Researcher: A tyrosine sits in the turn between two strands of this target, an outer membrane protein beta-barrel domain-containing protein from Acinetobacter. I want to understand how a 93-residue minibinder fits the surface around it.

The target sequence is: MKKILSIGTLSLISTFALANSPAILQSGEPLPAGAQIDAPQNLGSKSNVSVPVAVAAGYAGSKVGSSDLGGDERFNGFFINVSVPVYSKTNFYTEYEYQDASDMDFNEFSAGMQYKVLENDKTYLTAGLGLGYAWMDESAEGYSLELGYLTIPLHFELGYKIQPNIDVFGNLGYKWFINQKGEACIYGVCAEGSSSDLNIDGMTYKAGLRYTF

The starting binder is: QRRDDDDLAELRAKIKKVERELRELVKNDWRFQIILTIFLKFGPKFDDDDDDEDERLRILYTILKQLLPVAKKKLRRERARDDDDDDAAAAAA

Backbone model:
Amino acid sequence: MKKILSIGTLSLISTFALANSPAILQSGEPLPAGAQIDAPQNLGSKSNVSVPVAVAAGYAGSKVGSSDLGGDERFNGFFINVSVPVYSKTNFYTEYEYQDASDMDFNEFSAGMQYKVLENDKTYLTAGLGLGYAWMDESAEGYSLELGYLTIPLHFELGYKIQPNIDVFGNLGYKWFINQKGEACIYGVCAEGSSSDLNIDGMTYKAGLRYTF
Amino acid sequence: QRRDDDDLAELRAKIKKVERELRELVKNDWRFQIILTIFLKFGPKFDDDDDDEDERLRILYTILKQLLPVAKKKLRRERARDDDDDDAAAAAA
Repeated sequence: MKKILSIGTLSLISTFALANSPAILQSGEPLPAGAQIDAPQNLGSKSNVSVPVAVAAGYAGSKVGSSDLGGDERFNGFFINVSVPVYSKTNFYTEYEYQDASDMDFNEFSAGMQYKVLENDKTYLTAGLGLGYAWMDESAEGYSLELGYLTIPLHFELGYKIQPNIDVFGNLGYKWFINQKGEACIYGVCAEGSSSDLNIDGMTYKAGLRYTF
Repeated sequence: QRRDDDDLAELRAKIKKVERELRELVKNDWRFQIILTIFLKFGPKFDDDDDDEDERLRILYTILKQLLPVAKKKLRRERARDDDDDDAAAAAA
């Protein structure tokens, strides 16, 4: 099988480890022992200096293609997303997607930023922009196809807090796929290269749940 | 020399004819359009240093001809599916 799940897993662990690193500067300046005794009021604040982490998962779909490639193809699958706040209204995320259509598998790892354009106590709307890499593979009798794409996802997300730490959300977007690799083999005879003629783009849509730790 | 040029021109014409037939057969098939584009744009690659254009074109022609039955089988599947949809629509009307 492929190494694709391993890449996505490694990225999620790296994001989680970064988000759980406490600020060393606040703890690196201890005063004399008397000052440490008086810090019970920091118990809640200091123990909570870790950055909140959110994990989301759900349905991911897309309708992507090109008129030069005979129109669009509809992919359906799932995503897993991990995000952390980096500014007051801005989250950094990493995401793994798996989708398929007919005989073609589509895997993607991406990272980006989401900005809360609107927010009230129960509802939020974000605008997001990212950068990713997608692998598309197909193997069938007598032929194989491998494609690699640099991706640029642009998306808007509308969420609703059903509990203080659980959101349900929908996400609509557009994604550009810039060809980086194309390899096709027919009975062991191969051709390979990259070209803008293999570029695709199209609508993306997701529905999912987010849990914030 | 002149004969070699005529042979290459004939081979290029055969390739263009097969390409035109394949593109019509697979005009609505994303997968085969990509495969066809890769082979036509980049050509088959070889492990040795032989850059003979005649050999490259003959291999390309052979590969495209091998795609024809695959594309025709896929088209028959899609026509059978379309016929079922048309029959259902006609029955509903």

How do the two meet?

Modeller: All the structures and binding outcomes here are computed, not measured. The binder's second helix supplies most of the interface. Its Trp30 lies among the target's Leu69, Phe75, Met104 and Met136, while its Ile34, Ile35, Ile38, Phe39 and Phe42 cover neighbouring strands. The third helix reaches that tyrosine, the target's Tyr187. Each candidate carries swaps in the binder and is compared with the parent, the best design so far.

Researcher: What does Phe39Tyr + Gln66Tyr do?

Modeller: Predicted binding is essentially unchanged, so the parent stays. Tyr39 keeps much of the phenylalanine's footprint and adds hydrogen bonding to the target backbone at Ala184, Ile186 and Val189. Tyr66 touches the target's Ile186 as well as Tyr187. Meanwhile, binder Phe32 loses target Tyr143 and binder Ile35 loses target Ala184, so gains and losses may cancel.

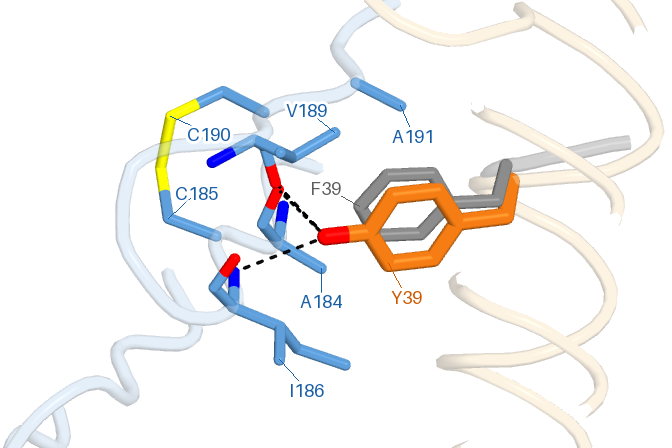
Phe39Tyr beside target Ala184, Ile186 and Val189, with the old side chain gray, the new one orange and target residues blue. Dashes in these pictures mark polar contacts in a single prediction; a bond that most other predictions lack is treated as absent in the text.

Researcher: And Arg31Tyr + Phe39Lys?

Modeller: Predicted affinity falls sharply, and the binder has no reliable placement. In the parent, Arg31 forms a salt bridge with the target's Glu138 and a hydrogen bond to its Tyr143, while Phe39 covers a nonpolar patch. Burying a charged lysine there could be costly, but either swap might be responsible.

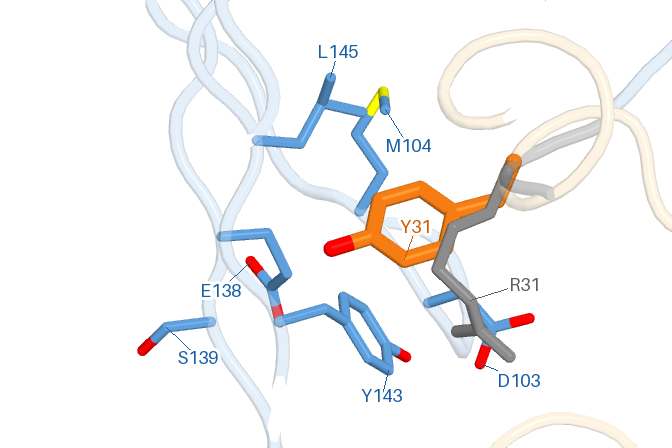
Arg31Tyr with target Met104, Glu138 and Tyr143.

Researcher: What about Phe42Ser?

Modeller: It is predicted to bind worse. Phe42 lies over the target's Glu192, Gly193 and Ser194, whereas serine only grazes Glu192 and Gly193. Glycine leaves the backbone exposed, a good seat for a flat ring, and serine is probably too small to cover it. New contacts at the binder's Trp30 and Arg31 do not make up the difference.

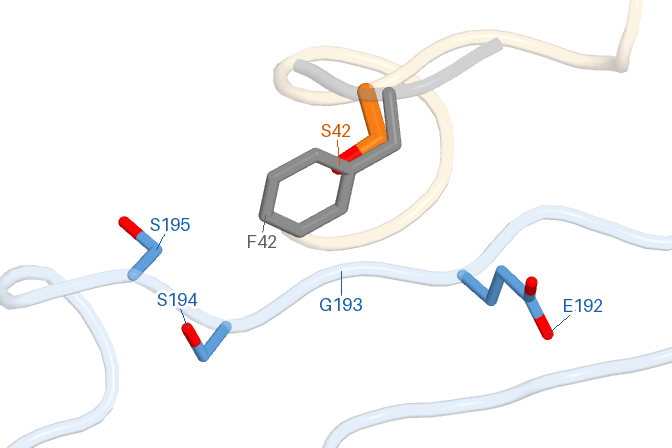
Phe42Ser with target Glu192, Gly193 and Ser194.

Researcher: How does Asn28Gly fare?

Modeller: The predicted effect is neutral. This binder loop position only brushes the target's Gly70 with either residue, so the asparagine side chain seems to contribute little.

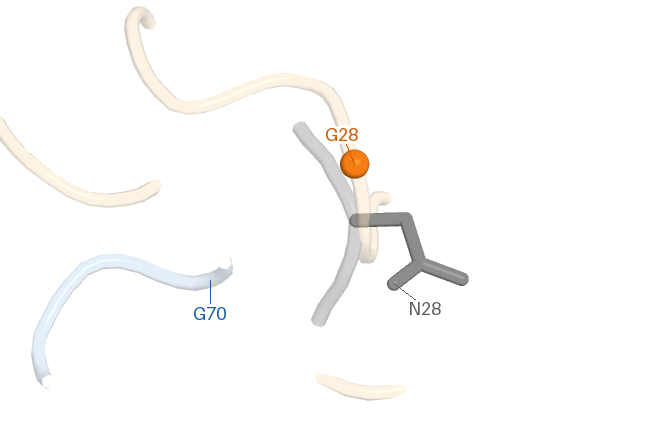
Asn28Gly near target Gly70.

Researcher: What happens with Ile38Trp?

Modeller: The predicted effect is strongly negative, and no dependable bound arrangement emerges. Ile38 sits in the middle of the interface, against the target's Gly182, Glu183, Ala184, Ala191 and Leu198. Those small glycine and alanine residues let the helix come close, and a bulky indole probably cannot fit between the two surfaces.

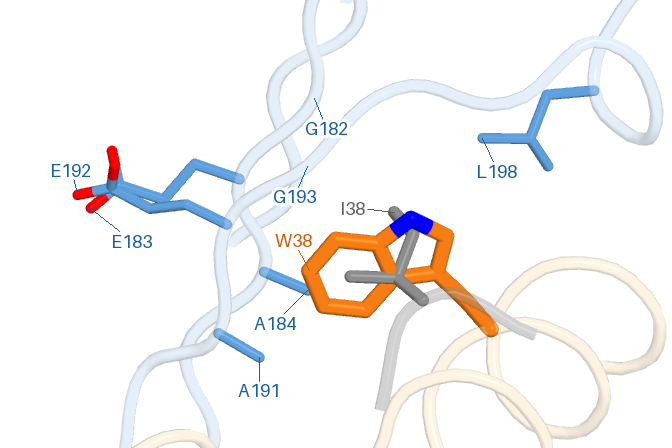
Ile38Trp among target Gly182, Ala184, Ala191 and Leu198.

Researcher: And Phe42Tyr?

Modeller: Predicted binding is reduced. Tyrosine keeps the contacts with the target's Glu192, Gly193 and Ser194 and even hydrogen bonds to the Ser194 backbone, though binder Phe32 slips off target Tyr143. Accommodating the hydroxyl may shift the helix, but the contacts do not clearly explain the result.

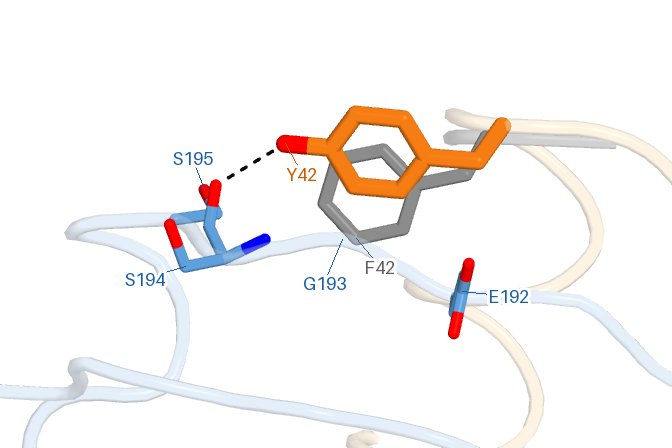
Phe42Tyr with target Glu192 through Ser195.

Researcher: What comes of Phe42Arg + Pro44Leu?

Modeller: This candidate is predicted to bind worse. Arg42 leaves the ring's site, touching the target's Ala191 and hydrogen bonding to its Cys190 backbone. Leu44 gives up the proline's contact with target Val189. Binder Trp30 gains some packing, but the loss of the ring, the altered loop or both may outweigh it.

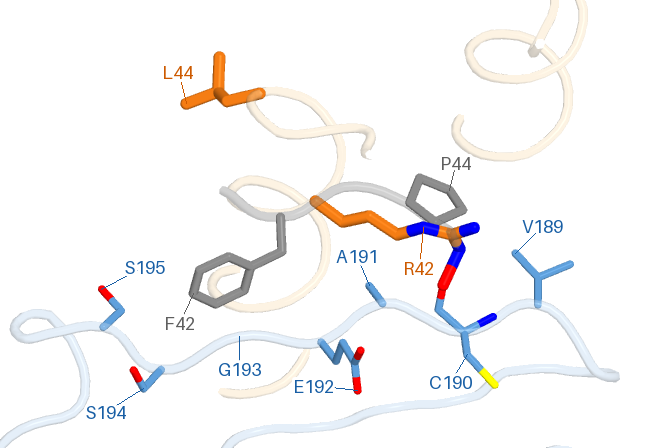
Phe42Arg + Pro44Leu along target Val189 through Ser195.

Researcher: How about Ile38Val + Lys41Ile?

Modeller: Predicted affinity falls. Val38 reaches the same target residues as isoleucine, with one carbon fewer to fill the space. Ile41 still touches the target's Asp197, but cannot form the lysine's salt bridge and no longer meets Ser195. A nonpolar group beside that carboxylate is a plausible cause, although the swaps are not separated.

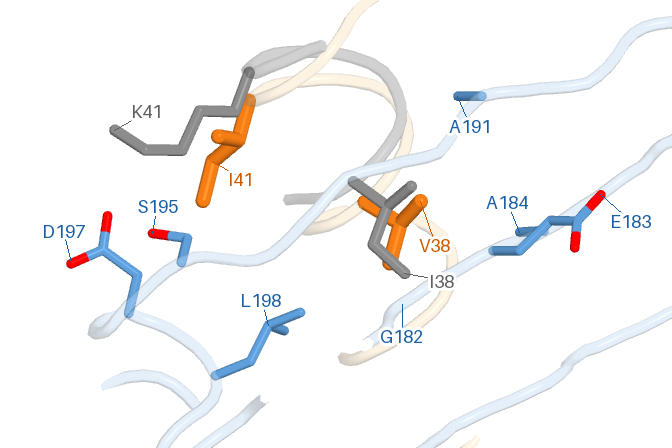
Ile38Val + Lys41Ile with target Ala184, Ser195, Asp197 and Leu198.

Researcher: And Ile38Trp + Ile63Trp?

Modeller: Predicted binding is greatly reduced, with no trustworthy placement of the binder. Ile38Trp does this alone, so the result says little about Trp63, which replaces an isoleucine resting on the target's Ile186 and Val189.

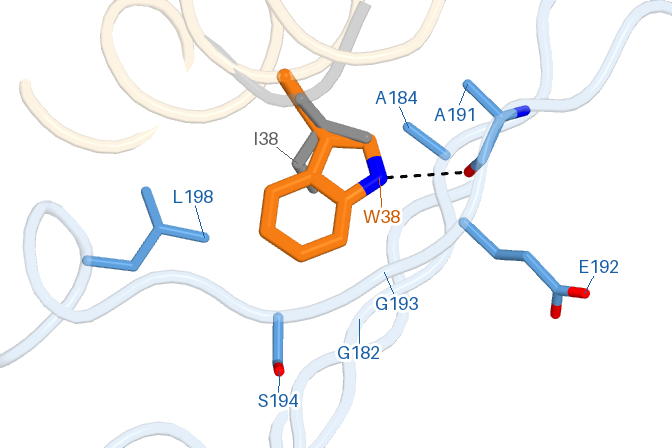
Ile38Trp with target Gly182, Ala184, Gly193 and Leu198.

Researcher: What does Val70Ile do?

Modeller: Predicted affinity rises, and this candidate becomes the parent. Val70, on the binder's third helix, has no lasting contact with the target. Isoleucine, one carbon larger, reaches the target's Gly142, Tyr143 and Tyr187, apparently filling a gap between two loops with nonpolar surface that suits the tyrosine rings. Binder Lys73 also gains a salt bridge to target Glu141, and binder Phe39 picks up target Cys185.

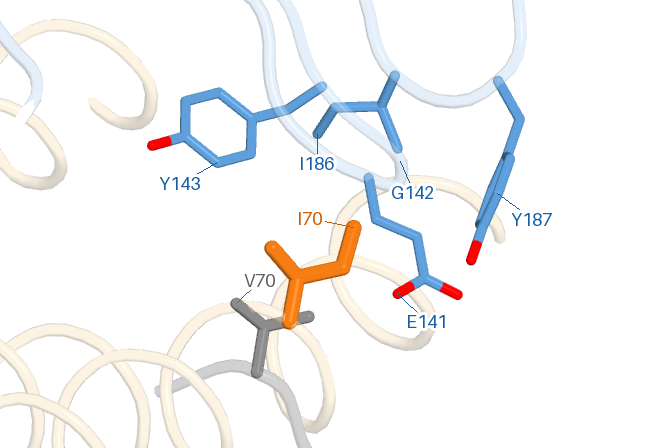
Val70Ile with target Gly142, Tyr143 and Tyr187.

Researcher: With that parent, what about Phe39Ile?

Modeller: Predicted binding stays about level, and the swap is not kept. Phe39 touches the target's Ala184, Cys185, Ile186, Cys190 and Ala191, while isoleucine retains only Ile186. The binder's Arg31 and Leu67 lose contacts too. The contacts do not explain why this costs so little, but the ring seems dispensable here.

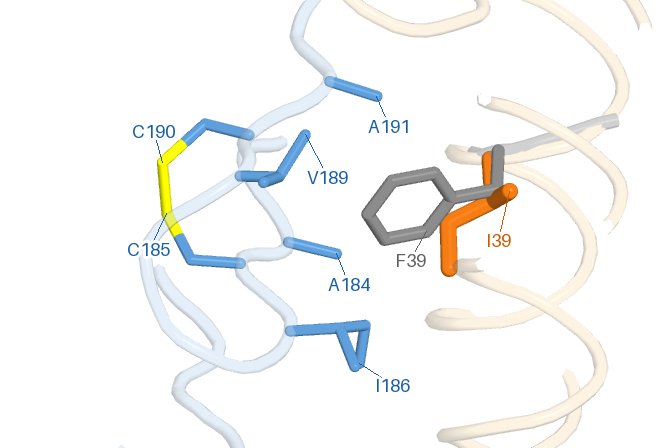
Phe39Ile with target Ala184, Ile186 and Ala191.

Researcher: And Arg31Lys + Phe32Pro?

Modeller: The pair is predicted to bind far worse. Lys31 preserves the salt bridge to the target's Glu138 and adds contacts with Asp103 and Leu145. Pro32, however, loses the phenylalanine's contact with target Tyr143, and binder Ile70 comes away from Gly142, Tyr143 and Tyr187. Proline lacks a backbone amide hydrogen and can distort a helix, making it the likelier culprit, though neither swap appears alone.

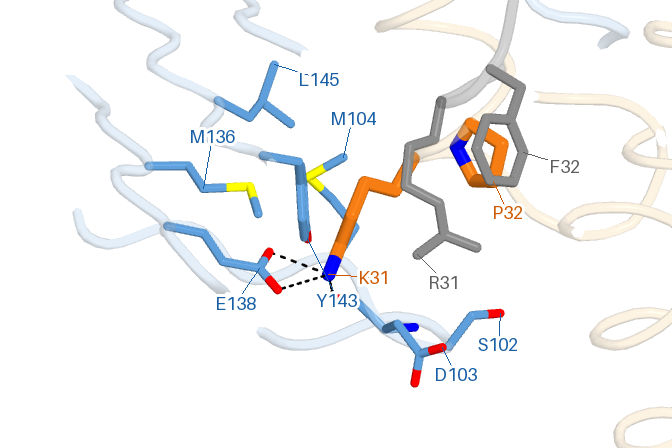
Arg31Lys + Phe32Pro with target Asp103, Glu138 and Tyr143.

Researcher: How does Lys27Arg compare?

Modeller: There is no appreciable predicted change. Both residues are positively charged, and from this binder loop both merely skim the target's Gly70.

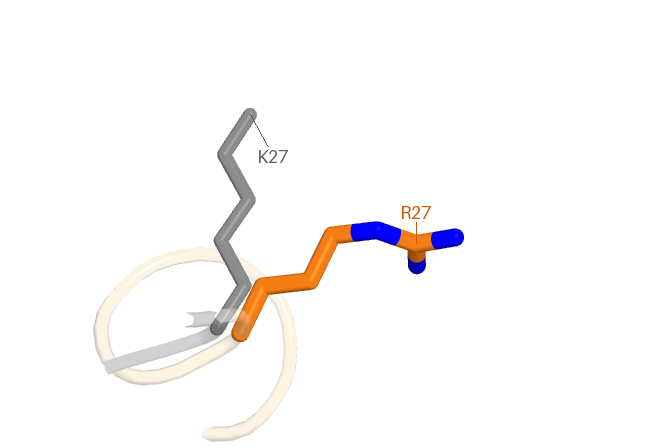
Lys27Arg, with no target residue near enough to be drawn.

Researcher: What happens with Phe42Leu?

Modeller: The predicted effect is negative. Leucine holds the target's Glu192 and Gly193 but misses Ser194. Binder Lys41 also loses target Ser195 and binder Leu67 loses target Ile186, while binder Arg31 gains polar contacts. Taken with serine and tyrosine, this suggests the site favors a flat ring without a polar tip, and that being hydrophobic is not enough.

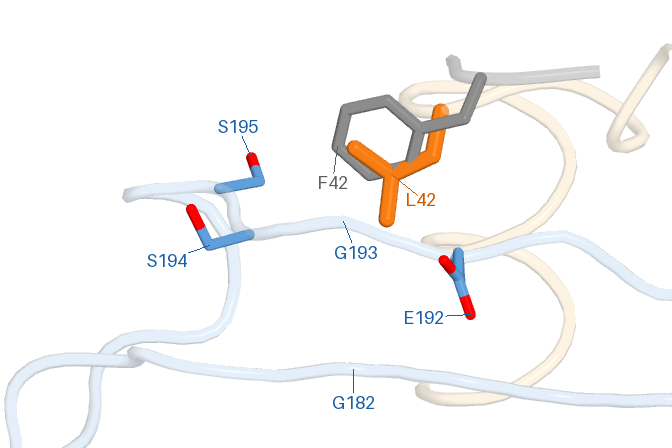
Phe42Leu with target Glu192, Gly193 and Ser194.

Researcher: And Gly43Pro + Lys73His?

Modeller: Predicted affinity holds roughly steady, so the parent remains. Pro43 drops the glycine's faint contact with the target's Cys190 and Ala191, and His73 loses the salt bridge to its Glu141. Binder Pro44 gains target Val189, and binder Glu78 hydrogen bonds to target Ser102. Either these compensate or that salt bridge is worth little.

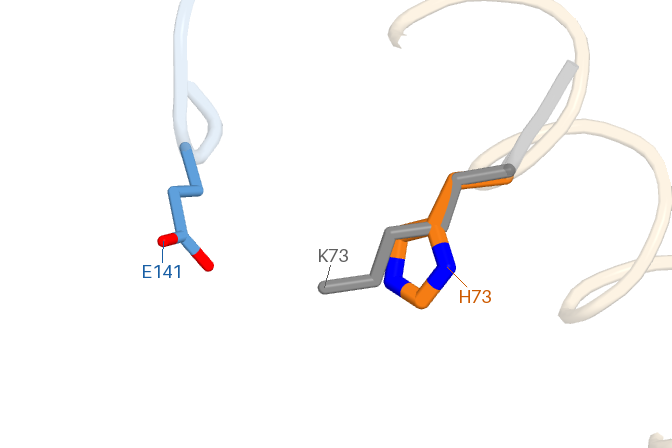
Lys73His near target Glu141.

Researcher: What about Arg31Ala + Glu78Arg?

Modeller: Predicted binding is improved, and both swaps pass into the new parent. Ala31 gives up the arginine's salt bridge with the target's Glu138 and only lightly meets Met104, Glu138 and Leu145. Position 78 just grazes target Ser102 before and after, and binder Lys74 loses its salt bridge to target Asp103. The contacts offer no direct explanation. Alanine may relieve crowding and favor the helix, or replacing a negative charge with a positive one may suit this acidic region. Neither swap can take the credit alone.

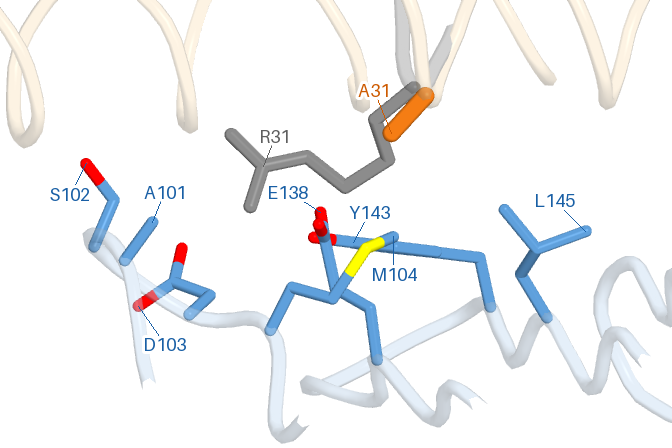
Arg31Ala with target Met104, Glu138 and Leu145.

Researcher: And Gln66Glu?

Modeller: Predicted binding is much the same, and the swap is left out. Gln66 rests against the target's Tyr187, whereas glutamate makes only glancing contact with Ile186 and Tyr187. Binder Ile70 gains target Ile186. As the earlier tyrosine also hints, position 66 seems tolerant.

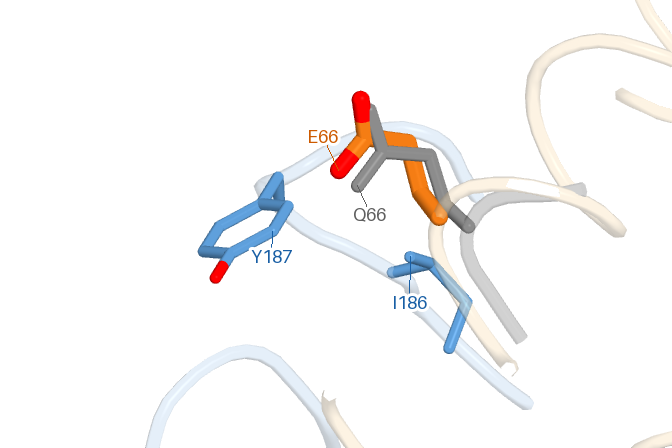
Gln66Glu beside target Ile186 and Tyr187.

Researcher: Which design comes out best overall?

Modeller: The one carrying Arg31Ala + Val70Ile + Glu78Arg. It is predicted to bind far better than the start, with a confidently modelled interface.

Its sequence is: QRRDDDDLAELRAKIKKVERELRELVKNDWAFQIILTIFLKFGPKFDDDDDDEDERLRILYTILKQLLPIAKKKLRRRRARDDDDDDAAAAAA

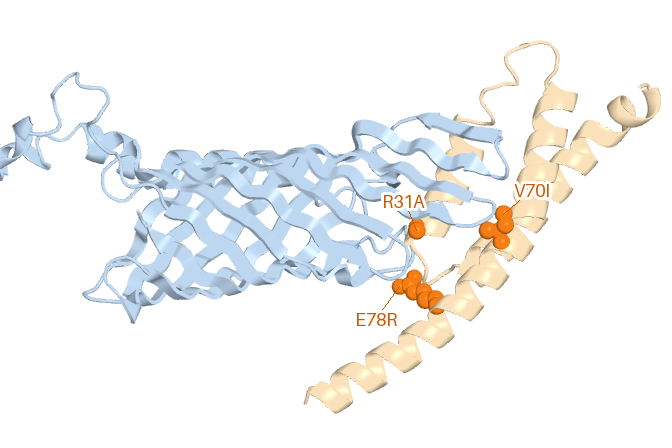
The whole final complex, with the target pale blue, the binder pale orange and side chains that differ from the start as orange spheres.

Researcher: So what does this target want from a binder?

Modeller: The predictions favor a closely fitted nonpolar helix face. Binder Trp30, Ile34 and Ile35 cover the target's hydrophobic surface around Leu69, Phe75, Leu145 and Tyr143, though none of the three is varied. Position 38 suits a medium aliphatic side chain such as isoleucine, and position 42 prefers phenylalanine over the target's Gly193. Position 39 is more flexible, accepting isoleucine or, in a paired swap, tyrosine. On the third helix, isoleucine at 70 is favored over valine, reaching the target's Tyr143 and Tyr187.

Positive charges line the acidic rim. In the final model, binder Lys41, Lys45, Lys73, Lys74 and Arg81 pair with target Asp197, Glu192, Glu141, Glu138 and Asp103, respectively. Not every salt bridge is needed, since alanine at 31 with arginine at 78 is preferred to the original pair.

The predictions argue against tryptophan at 38 and against serine, leucine or tyrosine at 42. On the weaker evidence of paired swaps, they also discourage proline at 32, lysine at 39, a nonpolar residue at 41 and arginine at 42.